Substitutions in a minibinder against alligator myoglobin

The distal histidine, which steadies bound oxygen in myoglobin, lay within the site examined here on the protein from Alligator mississippiensis. All structures and binding effects described below were computed, and none was measured.

Target sequence: MELSDQEWKHVLDIWTKVESKLPEHGHEVIIRLLQEHPETQERFEKFKHMKTADEMKSSEKMKQHGNTVFTALGNILKQKGNHAEVLKPLAKSHALEHKIPVKYLEFISEIIVKVIAEKYPADFGADSQAAMRKALELFRNDMASKYKEFGYQG

Starting binder sequence: QAYPVLELMFGSGDAEELARRAIRELEQGSEHPYAYIFQLRTLLQAGDISEETRREARRAIAEAERRMQ

Modelled complex:
Amino acid sequence: MELSDQEWKHVLDIWTKVESKLPEHGHEVIIRLLQEHPETQERFEKFKHMKTADEMKSSEKMKQHGNTVFTALGNILKQKGNHAEVLKPLAKSHALEHKIPVKYLEFISEIIVKVIAEKYPADFGADSQAAMRKALELFRNDMASKYKEFGYQG
Amino acid sequence: QAYPVLELMFGSGDAEELARRAIRELEQGSEHPYAYIFQLRTLLQAGDISEETRREARRAIAEAERRMQ
């Protein structure tokens, strides 16, 4: 799977808008991930004991984590699919102990597109949404390939 | 052990702890420096690590990049 130059342009153009409020958007995505898919909360050791949306919304640590996640995601997207150097060299020695199912990556991908579409409806039309879904699917496929390479059934 | 990209996305670790681990991995001559360099650059950009750790991270990245040339 590959994205065209125009598809990457759509992805990176909307990401520039997202960068204007990166901590806020990352925070909202994590909160929505935990609300819509509570089983994912076990993977967040620092946050697995939070019980209410108000706790999550007021958590500076969760906002900072969202900022870090979105900073990392943006840096991956700016590679325009040439991210093997980031993902591959680490995988052999460390992949077997990290147990994040590919399904959870699918959940967060859906939520990312949904949140961006809600915040930027004029700038994030159907073609841009399709391009972003495709970029996030490329990332997930490459992660799943590394899972398989290291014997994790994801 | 950590998967730097996945740790940034789903990890429970403190940013300072993740940065210090990545620094140690680069100083010890990791087989896979690109992932730790990526993690450190992301943490430097995201901004929740101490000034001392920032200096150490920049130094570790520079040294690792020289070894990769």

The 69-residue binder met the target mainly through its first and third helices. Each variant was made from, and compared with, the working design, meaning the best one up to that point. Substituted residues always belong to the binder.

T42Y replaced a third-helix threonine that lay against target T71 and A72 and hydrogen-bonded to N75. The variant was expected to be a much weaker binder. No reliable bound arrangement emerged, perhaps because the tyrosine ring was too large for the space between the helices.

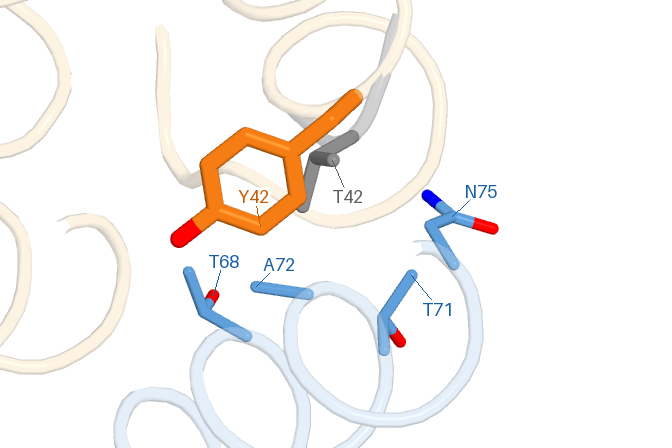
T42Y is shown with target T68, T71, A72 and N75, with the old side chain gray, the new one orange and the target residues blue. These views use one predicted model apiece and draw its polar contacts as dashes; the text goes by what most predictions agree on, which may be fewer bonds.

L8Q and D14K changed a first-helix leucine resting on target T68 and a loop aspartate grazing target K46. Much weaker binding was expected here too. The complex could not be modelled with confidence; losing a nonpolar contact may have mattered, but its effect could not be separated from the charge reversal.

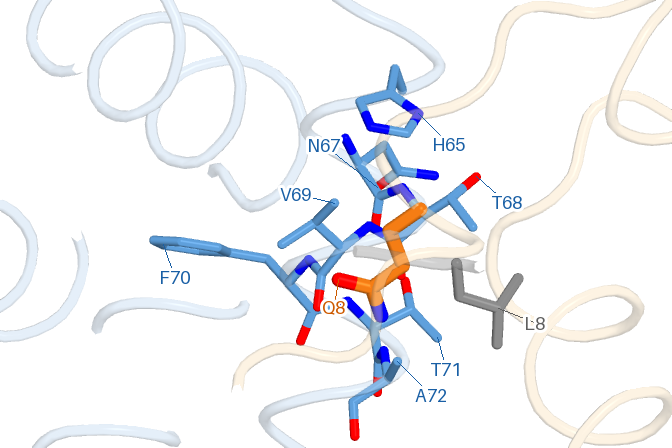
L8Q is overlaid on the working design's pose near target H65, T68, V69 and A72.

Y34K exchanged a third-helix tyrosine that leaned on target E85. This variant was expected to be a stronger binder and became the working design. The lysine kept that contact, and binder Y3 gained one with target P89. A positive charge probably suited the glutamate, although no salt bridge was seen.

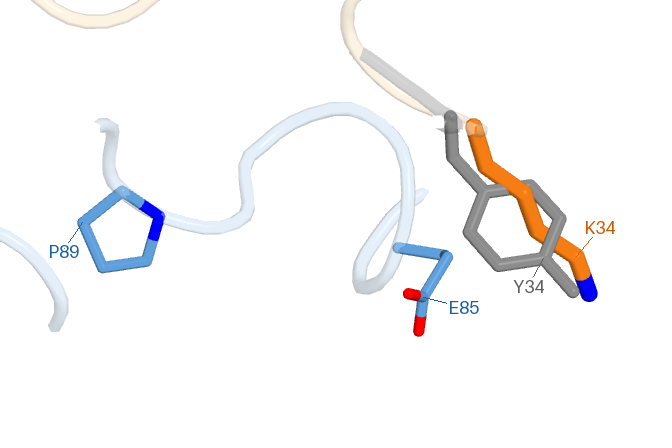
Y34K is shown beside target E85 and P89.

A2R and F10L altered a loop alanine touching target H98 and a first-helix phenylalanine set against target F44 and I100. The pair was expected to give a weaker binder. R2 only brushed target S93, while L10 kept I100 but lost F44, suggesting that leucine filled this hydrophobic space less well.

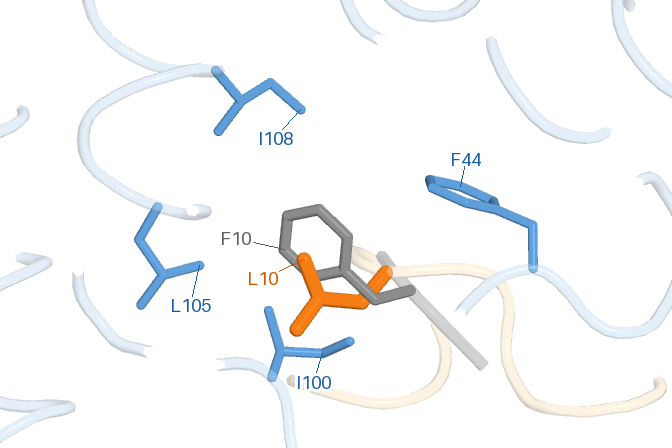
F10L is shown among target F44, I100, L105 and I108.

Y3N replaced the loop tyrosine lying on target P89, and L40A shortened a third-helix residue with no lasting target contact. Stronger binding was expected, and both substitutions were carried forward. N3 made only glancing contacts, including target L87, L90 and E97, which did not explain the gain.

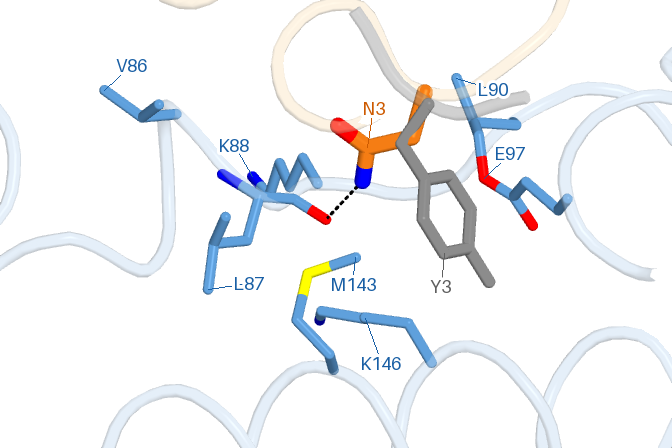
Y3N is shown near target V86, L87, L90, E97 and M143.

A2H and L6K changed an alanine now grazing target L90 and H94 and a first-helix leucine packed against target M143. The result was expected to be a weaker binder. The binder shifted, its H2 found no stable partner, K6 merely skimmed target H65, and F10 left target I100. A charge was plausibly unwelcome in the leucine's nonpolar surroundings.

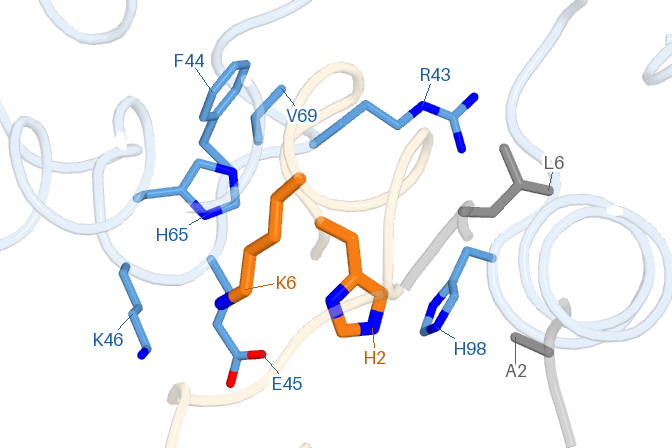
L6K and A2H are shown near target F44, H65 and H98, with the earlier binder overlaid on the new pose.

L8D and D48S replaced a leucine then resting on target A72 and a loop aspartate at the edge of target Q64. Binding was expected to weaken. D8 scarcely reached target H65, and S48 stayed marginal, near target Q64 and T68. As with L8Q, a polar side chain may have cost useful hydrophobic packing.

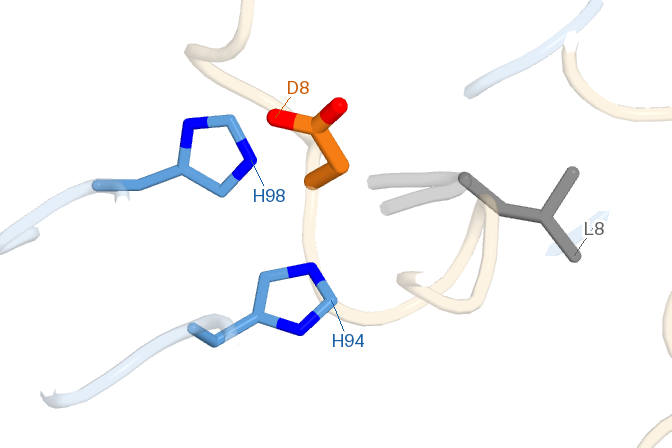
L8D is shown with target H94 and H98, with the earlier binder overlaid on the new pose.

G13F put a ring on a loop glycine that lightly touched target K46. The expectation was a weaker binder, even though F13 packed against target H65 and binder L6 gained target I100. These contacts did not account for the loss; the loop may have needed glycine's flexibility.

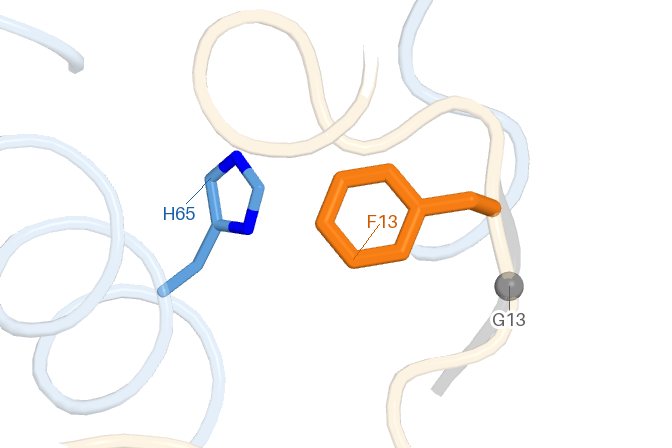
G13F is shown beside target H65.

N3E and L6F changed the asparagine loosely adjoining target L87 and E97 and the leucine on target M143. Together they were expected to weaken binding. F6 kept M143 and added target L90 and H94, but E3 sat close to E97, so repulsion between carboxylates may have outweighed the added packing.

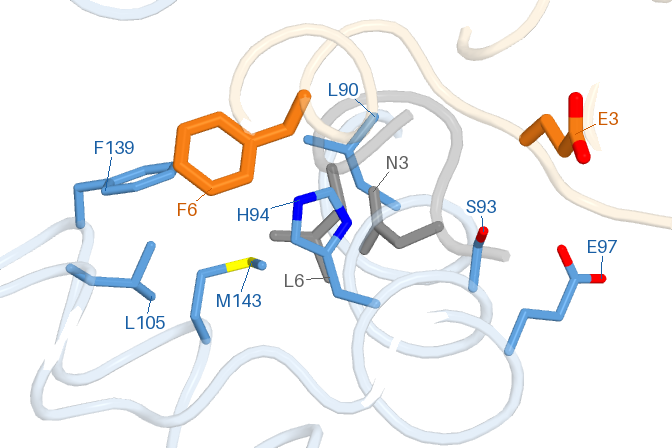
L6F and N3E are shown with target L90, H94, E97 and M143.

M9T and T42Q replaced a first-helix methionine, whose backbone hydrogen-bonded to target H65, and the threonine facing target T71, A72 and N75. A far weaker binder was expected. In a shifted pose, T9 touched target V69, Q42 still bonded to N75, and the backbone bond of binder A46 moved from target N67 to T68. Binder K34 gained a salt bridge to target E85, which apparently could not offset a poorer fit at one or both substituted positions.

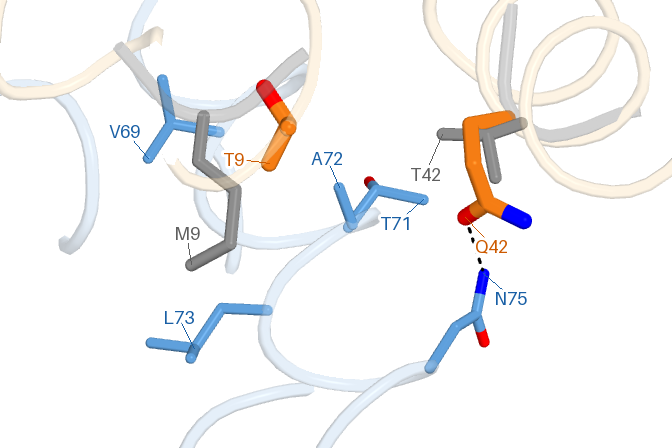
M9T and T42Q are shown with target V69, A72 and N75, with the earlier binder overlaid on the new pose.

M9L and H32F altered the same methionine at target H65 and a loop histidine lying on target P89. This variant was expected to be a weaker binder. L9 met target V69 and F139 without the H65 bond, while F32 covered target P89 and L90. That bond was also missing with T9, making its loss a possible cause.

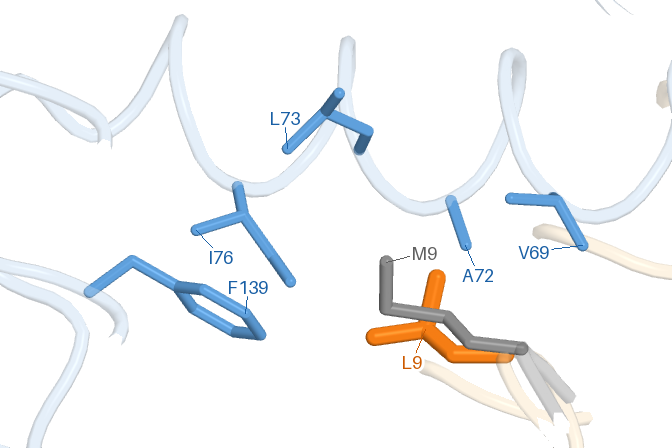
M9L is shown among target V69, A72, I76 and F139.

T42V removed the hydroxyl from the threonine that touched target T71 and A72 and bonded to N75, while I49L changed a loop residue without persistent target contact. The pair was expected to make a stronger binder and entered the working design. V42 packed against all three residues without the hydrogen bond. Binder Q1, P4 and V5 gained contacts with target L90, V86 and M143, respectively, while binder L8, H32 and A35 lost some packing. Considering the tyrosine and glutamine variants, a compact branched shape probably mattered more at position 42 than hydrogen bonding.

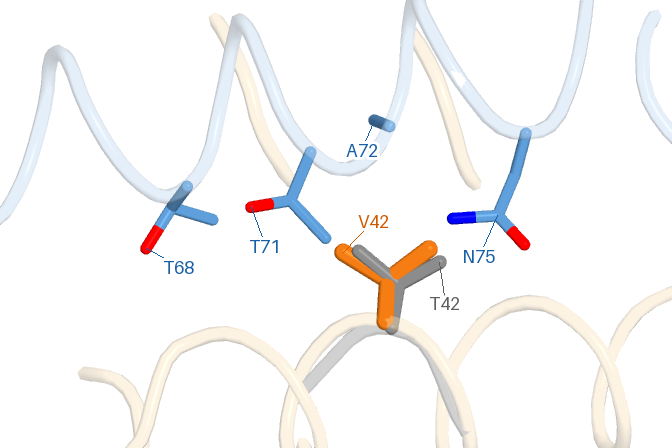
T42V is shown with target T68, T71, A72 and N75.

H32V replaced the loop histidine, which now rested on target L90. Weaker binding was expected. V32 touched target K88 and L90, and the binder's N-terminal segment gained hydrogen bonds but lost packing against target I76, V86 and L90. That exchange may have been unfavorable.

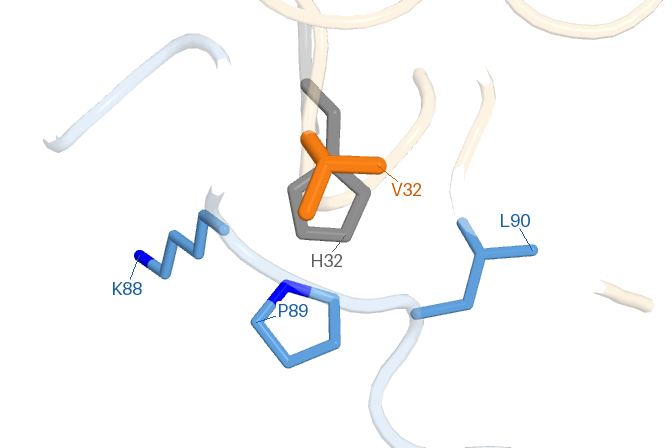
H32V is shown beside target K88, P89 and L90.

F10V shrank the phenylalanine lodged against target R43, F44 and I100. On its own, this substitution was expected to produce a much weaker binder. V10 reached target H98 and I100, the pose moved, and binder N3 lost its hold on target L87. The ring likely anchored the first helix by spanning a space that neither valine nor leucine could fill.

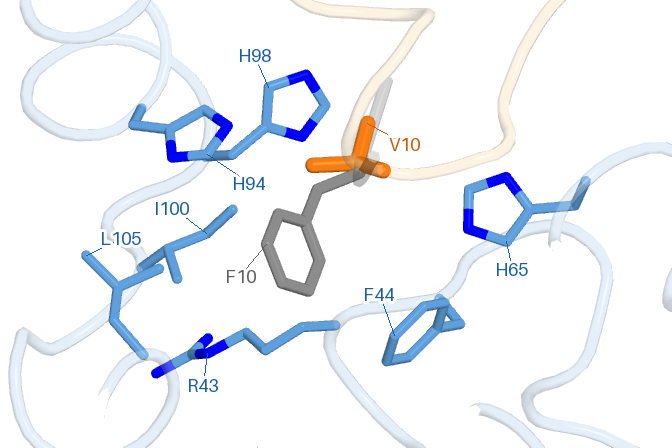
F10V is shown among target R43, F44, H98 and I100.

A2W enlarged the loop alanine that just reached target L90. Binding was expected to be far weaker. W2 lay against target H94 and H98, but binder P4, A35 and V42 lost their packing on target V86, L90 and N75, respectively. Accommodating the indole may have loosened both contacting helices.

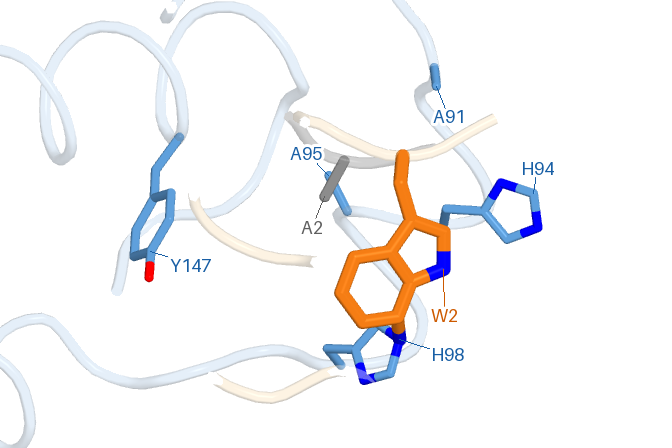
A2W is shown near target A91, H94, H98 and Y147.

L43F and A46L changed two third-helix residues, a leucine grazing target T68 and an alanine that sat on T68 and bonded through its backbone to target N67. The variant was expected to be a much weaker binder. F43 found no regular partner, and L46 touched target T68 and T71 without the N67 bond. The binder shifted and lost its N3 contacts with target L87, possibly because position 46 had little room for leucine.

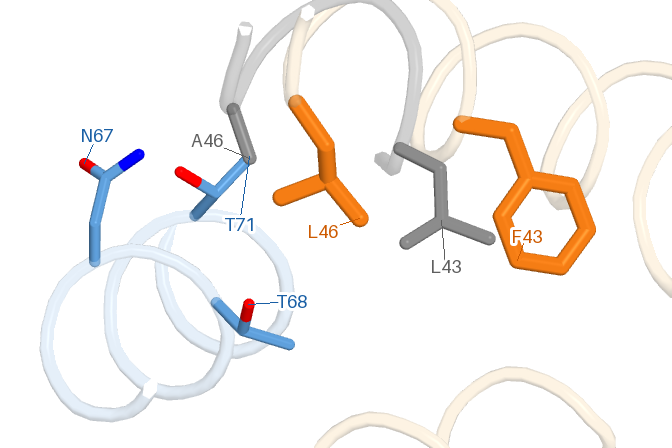
A46L and L43F are shown with target N67, T68 and T71.

The best design overall carried Y3N, Y34K, L40A, T42V and I49L. It was expected to be a much stronger binder than the start, and its interface was predicted with confidence.

Final binder sequence: QANPVLELMFGSGDAEELARRAIRELEQGSEHPKAYIFQARVLLQAGDLSEETRREARRAIAEAERRMQ

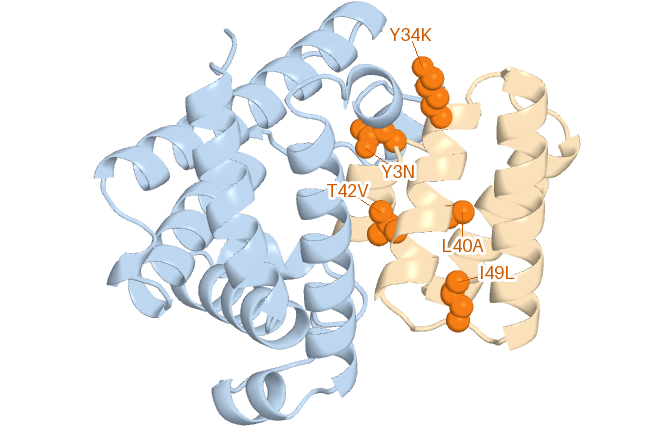
The final complex is shown with the target pale blue, the binder pale orange and the side chains that differ from the start as orange spheres.

Taken together, the predictions favored a hydrophobic first helix, with an aromatic F10 against target R43, F44 and I100, V5 and L6 against target M143, L8 on target T68, and M9 bonding through its backbone to target H65. In the third helix, F38 covered target A72, I76 and V86, and Q45 bonded to target N75, though neither was varied. Around them, the predictions favored compact side chains at binder positions 42 and 46 and a lysine at 34 facing target E85. In the binder's loops they favored alanine at 2, a neutral asparagine at 3, glycine at 13 and histidine at 32.

The clearest things to avoid in the binder were bulky rings at positions 2 and 42 and a small side chain at 10. Polar residues at 6 and 8, an acid near target E97 and extra bulk at 46 also appeared unfavorable, although these were tested only alongside other substitutions.